# Side-chain swaps in a minibinder against an EFTu-like domain

The target is a translation elongation factor EFTu-like domain-containing protein from Actinomycetes.

Target sequence: MGIFSRRPAARDAAGTDGPAGPFRFTVERVFAVPARGVVFTGTVTSGTVRVGQSAQLRLADGPRTVTVEAIDVRRRKRTGAAAGEEAGLYLAGFPAAEIPRVLGHGGAVQDDSALRGTEIVAEP

Starting binder sequence: SEKEEAKLEKLFVKGQKKLLDRKDAFEEENKEELDAMSEKARDEAVAEELKKVLKGMSSKVRKRVLDFLGQFPSYLVGNMYSAVKAVDDANQ

Folding the sequences together gives this model.
Amino acid sequence: MGIFSRRPAARDAAGTDGPAGPFRFTVERVFAVPARGVVFTGTVTSGTVRVGQSAQLRLADGPRTVTVEAIDVRRRKRTGAAAGEEAGLYLAGFPAAEIPRVLGHGGAVQDDSALRGTEIVAEP
Amino acid sequence: SEKEEAKLEKLFVKGQKKLLDRKDAFEEENKEELDAMSEKARDEAVAEELKKVLKGMSSKVRKRVLDFLGQFPSYLVGNMYSAVKAVDDANQ
């Protein structure tokens, strides 16, 4: 399973859903994958992000409530990612149409420049 | 032309879907075997399977797939990028 999968990661059968704790994730790139959806790639800078967690995507025009639907670390589907890990986050609540497009060679291309550096943080 | 670009975009989306669907199916079908491999061996096995799908695409579609994958960090897409690159180079 990779960053192109929209299926949620399997939950740990040994426990309850882990507590939704604080985390911070810094977005490095955002990709609209036409066959799958939008993936936010970057690094967890503090705490642990988990599948199913509600979060704020802190956009320039204000925070957006999103849900972490899937996590990919090193091309594998994970239930969580801890501080220091590079990850791809599939988020519900941010449609692909909201990624700007500009004309380039071979047609319209995505322009994620305004989204780079965006923080994703746990809902309080 | 605009018509030609729109047609290529549709073929690209269809080809991308086929590629990703095959990757997901292959990884699910072979989960135990792949999970037992090193990361390098796993990436190579996935890449070899994906080459089969890529050989069925036109060179224009493969080039578009290659250009798209080149925007990603290599640690996220390396096995797919390597597979597309290998097929594209072989068919030049």
């Amino acid at each position: 399973m990779g960053i192109f999968s929209r299926r949620p990661a399997a939950r740990d059968a040994a426990g309850t859903d882990g507590p939704a704790g604080p985390f911070r994730f810094t977005v490095e790139r955002v990709f609209a994958v036409p066959a799958r959806g939008v993936v936010f790639t970057g690094t967890v800078t503090s705490g642990t992000v988990r599948v199913g967690q509600s979060a704020q995507l802190r956009l320039a025009d204000g925070p957006r409530t999103v849900t972490v639907e899937a996590i990919d670390v090193r091309r594998r589907k994970r239930t969580g990612a801890a501080a220091g890990e590079e990850a791809g986050l599939y988020l519900a609540g941010f449609p692909a149409a909201e990624i700007p497009r500009v004309l380039g060679h071979g047609g319209a291309v995505q322009d994620d420049s305004a989204l780079r550096g965006t923080e994703i943080v746990a809902e309080p | 032309s605009e018509k030609e670009e729109a047609k290529l975009e549709k073929l690209f989306v269809k080809g991308q879907k086929k590629l990703l669907d095959r990757k997901d199916a292959f990884e699910e079908e072979n989960k135990e075997e792949l999970d037992a491999m090193s990361e390098k061996a796993r990436d190579e096995a996935v890449a070899e399977e994906l080459k089969k799908v890529l050989k069925g695409m036109s060179s224009k579609v493969r080039k578009r797939v290659l250009d798209f994958l080149g925007q990603f960090p290599s640690y996220l897409v390396g096995n797919m990028y390597s597979a597309v690159k290998a097929v594209d180079d072989a068919n030049q």

All structures and binding outcomes described here are computed predictions, not measurements.

## Variant 1: E39->R and F72->R

The starting binder is the first reference. Its E39, in helix 2, forms a salt bridge with target R76, while its loop residue F72 rests against target I3, F4 and F31. What happens when both become arginine?

Prediction: The variant is expected to bind more weakly, so the reference stays. Neither arginine can be placed reliably. One puts positive charge near a target arginine and the other puts it among hydrophobic residues, so either could be responsible.

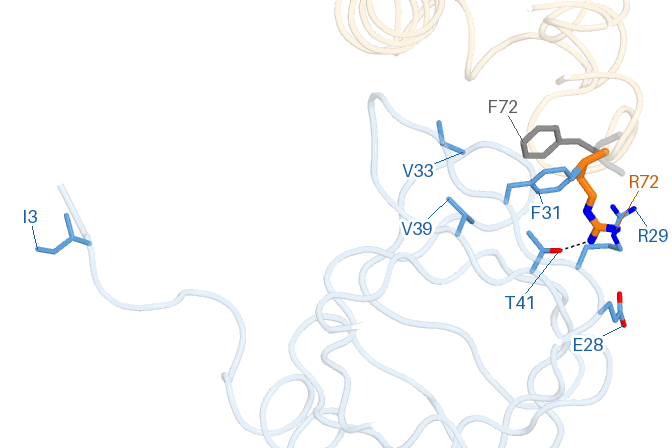
F72->R, with the old side chain in gray, the new one in orange and target residues, including I3, F31 and V33, in blue. Throughout, dashed lines are the polar contacts of just the one model drawn; only those that persist from model to model count as bonds in the text.

## Variant 2: L54->A

Binder L54, in helix 2, has no consistent contact with the target. Does trimming it to alanine matter?

Prediction: The modelled interface improves greatly, and this variant becomes the reference. A54 makes no consistent contact either, but binder F12 now meets target P34, binder K23 hydrogen-bonds to the backbone of target R75, and binder D43 packs against R75. Some packing on target I3 and F4 disappears. The smaller side chain may let the helices settle differently against the target.

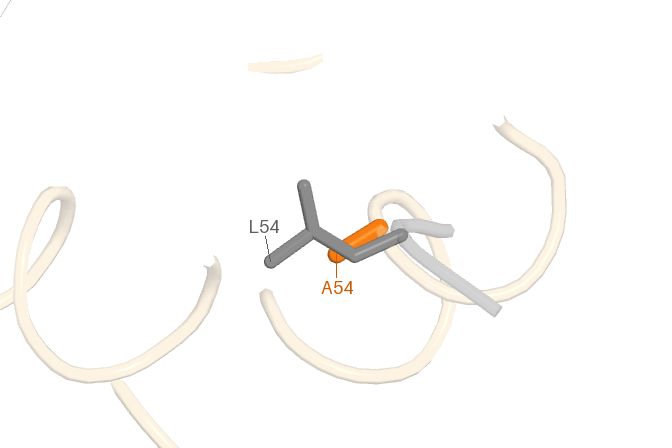
L54->A, with no target residue near enough to draw.

## Variant 3: E5->R

In helix 1, binder E5 lies against target G106. What does reversing its charge do?

Prediction: The variant is about level by the score and is not kept. R5 still touches G106 and adds a hydrogen bond to its backbone. Charge seems to matter little here, and a new hydrogen bond need not bring a gain.

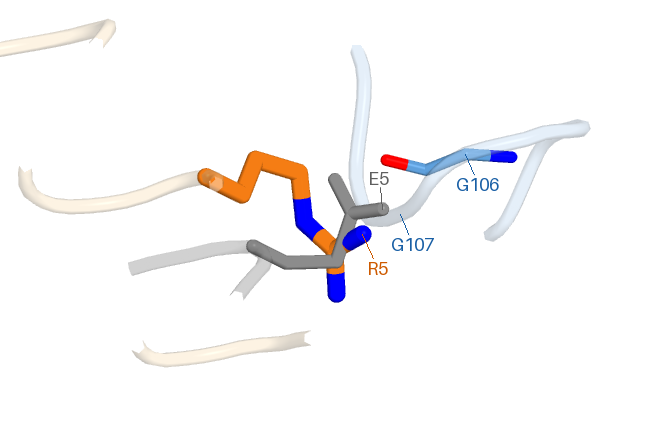
E5->R beside target G106 and G107.

## Variant 4: P73->K

Binder P73, in the loop before helix 4, sits against target F31 and T41. How does a long, positively charged lysine fare in its place?

Prediction: It is predicted to bind much more weakly, and proline stays. K73 forms salt bridges with target E28 and E86, but binder F72 loses target V33, and binder L76 loses target D72 and G88. Proline restricts the backbone, so it probably holds the loop in a shape that positions these neighbours.

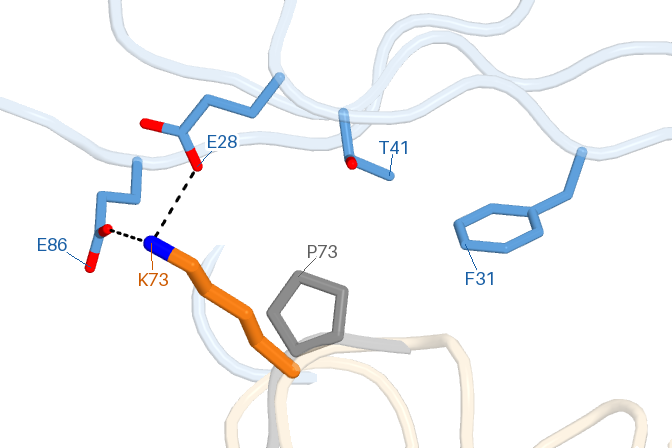
P73->K among target E28, F31, T41 and E86.

## Variant 5: K23->M

From helix 1, binder K23 donates a hydrogen bond to the backbone of target R75. Can methionine, similarly long but uncharged, stand in?

Prediction: The modelled interface deteriorates sharply, and the swap is dropped. M23 finds no lasting partner, while binder F72 and L76 lose target V39 and G88, respectively. Methionine's side chain cannot donate a hydrogen bond, which suggests that the lysine amine helps hold this target loop in place.

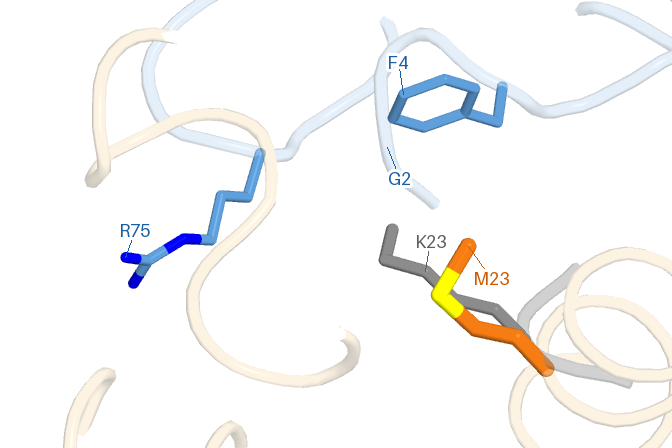
K23->M with target G2, F4 and R75.

## Variant 6: N79->E

Binder N79, in helix 4, leans on target R75. What follows from placing a negative charge beside that arginine?

Prediction: The variant is far inferior by the score, so N79 remains. E79 keeps the packing and makes a salt bridge with R75, but R75 loses its hydrogen bond from binder K23, its salt bridge with binder E39 and its packing with binder D43. The longer side chain may draw the arginine out of an arrangement that already suits it.

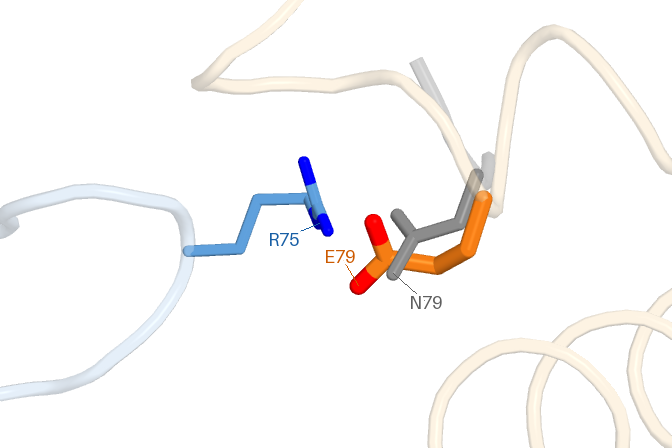
N79->E next to target R75.

## Variant 7: E39->W

In the current reference, binder E39 reaches from helix 2 to form salt bridges with target R74 and R75. How does a broad aromatic ring compare?

Prediction: Binding is predicted to be much weaker, and glutamate is retained. W39 lies against R75, and binder S74 gains a backbone hydrogen bond to that residue, but the salt bridges from position 39 are gone. This arginine-rich loop appears to need the opposite charge here more than extra surface.

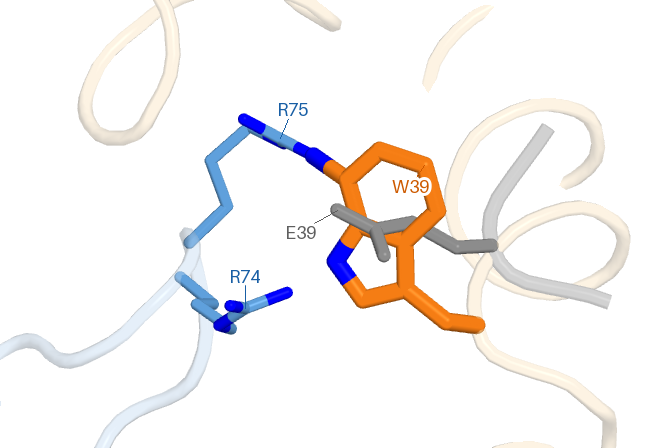
E39->W alongside target R74 and R75.

## Variant 8: F12->I

Binder F12, in helix 1, touches target P34. What is the effect of a smaller, branched hydrophobic residue?

Prediction: Computed binding is essentially unchanged, and the reference stands. I12 has no regular target contact, and binder E5, F68 and F72 lose their respective contacts with target G106, V33 and V39. The ring may be dispensable because binder Q16 also covers P34.

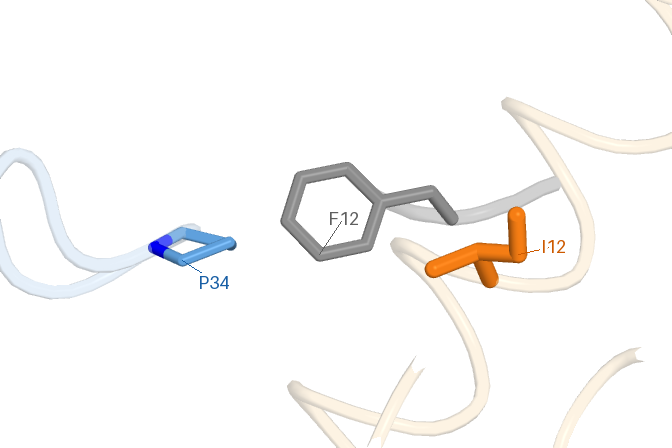
F12->I near target P34.

## Variant 9: Q71->D and Y75->E

Binder Q71, in helix 3, touches target F31 and hydrogen-bonds through its backbone to target R29. Binder Y75, in helix 4, bonds through its backbone to target R75 and rests on target E86. What if both become acidic?

Prediction: The modelled interface deteriorates badly, and neither swap is kept. The backbone bonds survive and D71 adds a salt bridge with R29, but E75 no longer packs on E86, and binder P73 trades target F31 for E86. Repulsion between binder E75 and target E86 is a plausible cause, though the swaps are not tested separately.

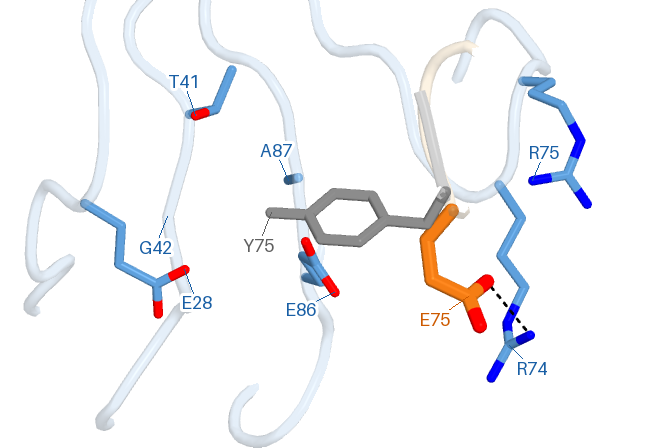
Y75->E with nearby target residues, including R74, R75, E86 and A87.

## Variant 10: Q16->L and F72->I

Binder Q16, in helix 1, contacts target P34, and the binder's loop residue F72 covers target F31, V33 and V39. How do aliphatic side chains fare at these positions?

Prediction: The pair is predicted to bind more tightly, and both swaps join L54->A in the reference. L16 stays on P34, I72 keeps only F31, and binder S74 gains a backbone hydrogen bond to target R75. Leucine may suit the nonpolar proline ring better, or isoleucine may let the loop adjust. The gain cannot be assigned to either alone.

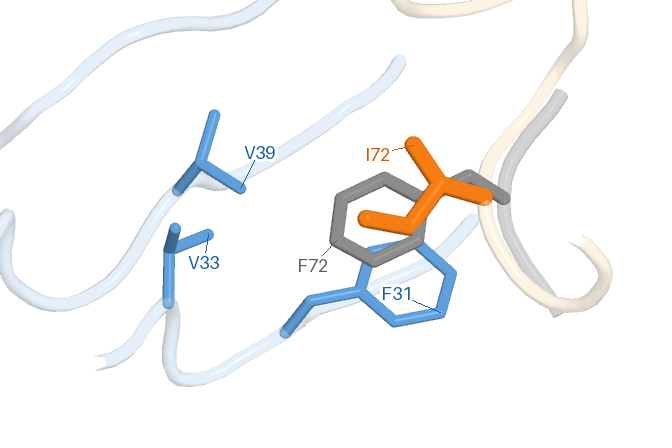
F72->I with target F31, V33 and V39.

## Variant 11: D43->N

Binder D43, in helix 2, packs against target R75 and forms a salt bridge with it. Asparagine has nearly the same shape without the charge. Does the difference count?

Prediction: By the score, the variant is far inferior, so aspartate stays. N43 makes only a hydrogen bond to R75, which also loses its packing with binder N79 and a backbone hydrogen bond with binder Y75. The negative charge probably helps position the arginine for its other partners.

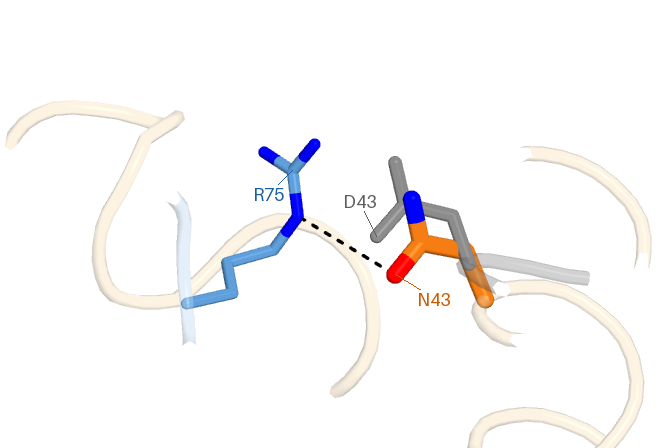
D43->N beside target R75.

## Variant 12: Y75->Q and L76->Y

In helix 4, binder Y75 lies over target E86 and A87 while its backbone bonds to target R75. Binder L76 fits against target T41, D72 and G88. What happens with glutamine at 75 and tyrosine at 76?

Prediction: The modelled interface is about as good as before, and the reference is unchanged. Q75 preserves the backbone bonds and hydrogen-bonds to E86. Y76 contacts T41, D72 and A87 and bonds to the A87 backbone. A ring at 75 seems unnecessary in this combination, although one swap could be offsetting the other.

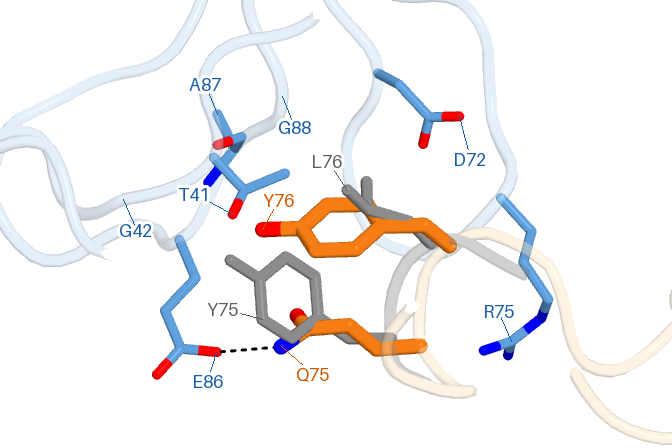
Y75->Q and L76->Y amid target residues including T41, D72, R75, E86 and A87.

## Variant 13: L76->Q

Binder L76 still rests on target T41, D72 and G88. How does a polar side chain of similar size do at this helix 4 position?

Prediction: It is expected to bind far more weakly and is set aside. Q76 only grazes target D72, R75, A87 and G88, and binder P73 and D43 lose their packing on target T41 and R75, respectively. Given the tolerance for tyrosine in variant 12, this site probably needs a substantial nonpolar surface.

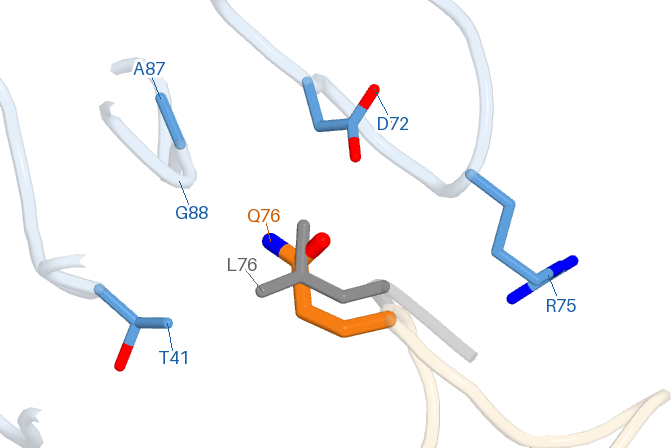
L76->Q with target T41, D72, R75, A87 and G88.

## Variant 14: V77->F

Binder V77, in helix 4, makes only glancing contact with target R75. What does a bulkier phenylalanine change?

Prediction: The variant is superior by the score and becomes the reference. F77 itself just brushes target V33, D72, R75 and Y90. Nearby, binder Y75 exchanges a backbone hydrogen bond to target R75 for one to target R74, and binder L76 trades target D72 for V39. The benefit may be indirect, with the ring nudging leucine toward a more hydrophobic partner.

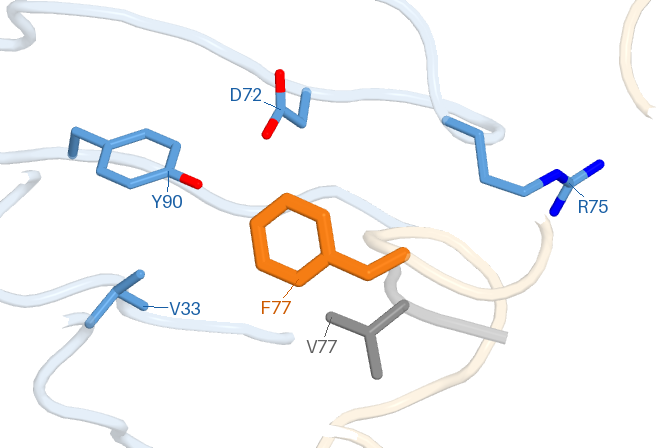
V77->F among target V33, D72, R75 and Y90.

## Variant 15: N79->M

Binder N79, in helix 4, continues to lie against target R75. How does a flexible, nonpolar methionine compare?

Prediction: The modelled interface deteriorates markedly, so asparagine is kept. M79 still touches R75, but R75 loses its packing with binder D43 and its hydrogen bond with binder S74. The salt bridge from binder D35 to target R76 also breaks. Like glutamate, methionine is longer than asparagine and may disturb the fit around R75.

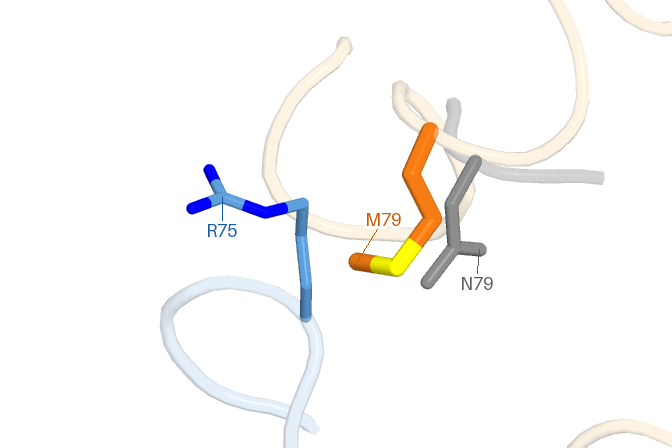
N79->M next to target R75.

## Variant 16: V65->I

Binder V65, in helix 3, makes no persistent contact with the target. Does an extra carbon make a difference?

Prediction: Binding is expected to be much the same, and valine stays. I65 likewise has no steady partner on the target, and the binder presumably absorbs this conservative swap.

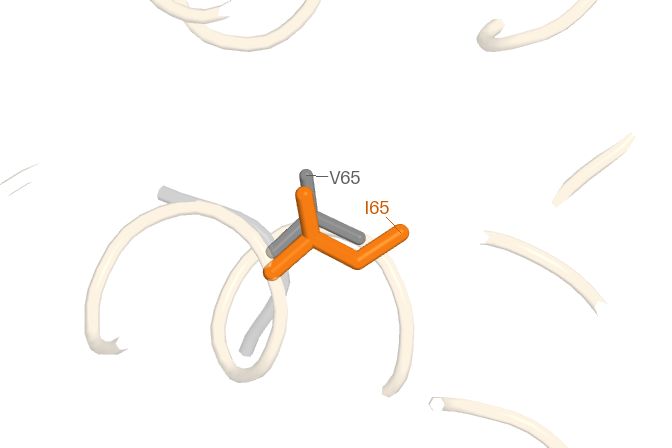
V65->I, with no target residue within drawing range.

## What the predictions favor

The best design is variant 14, which carries Q16->L, L54->A, F72->I and V77->F. It is predicted to bind much more tightly than the starting binder, and its interface is modelled with confidence.

Final binder sequence: SEKEEAKLEKLFVKGLKKLLDRKDAFEEENKEELDAMSEKARDEAVAEELKKVAKGMSSKVRKRVLDFLGQIPSYLFGNMYSAVKAVDDANQ

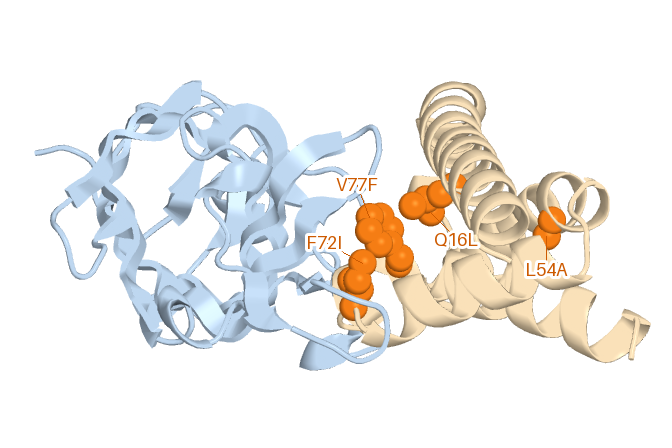
The final complex, with the target in pale blue, the binder in pale orange and side chains that differ from the start as orange spheres.

The predictions favor a binder that closely surrounds target R75, using acidic side chains at 39 and 43, a lysine hydrogen bond from 23, a compact asparagine at 79 and backbone hydrogen bonds from 74 and 75. Binder D21 and D24 also pair with target R36, and binder D35 with target R76, though no variant alters these positions.

On the target's strands, the preference is for a rigid proline at binder position 73, over target F31 and T41, with hydrophobic side chains at 72 and 76. Leucine at 16, against target P34, is favored together with isoleucine at 72. A small alanine at 54 and a large phenylalanine at 77 each help despite little or no direct contact.

The predictions argue against removing the charges at binder positions 23, 39 and 43, lengthening 79, placing glutamine at 76, or making 71 and 75 acidic together. They also disfavor new salt bridges that come at the cost of established contacts, so a swap is best judged by what happens to its neighbours as well.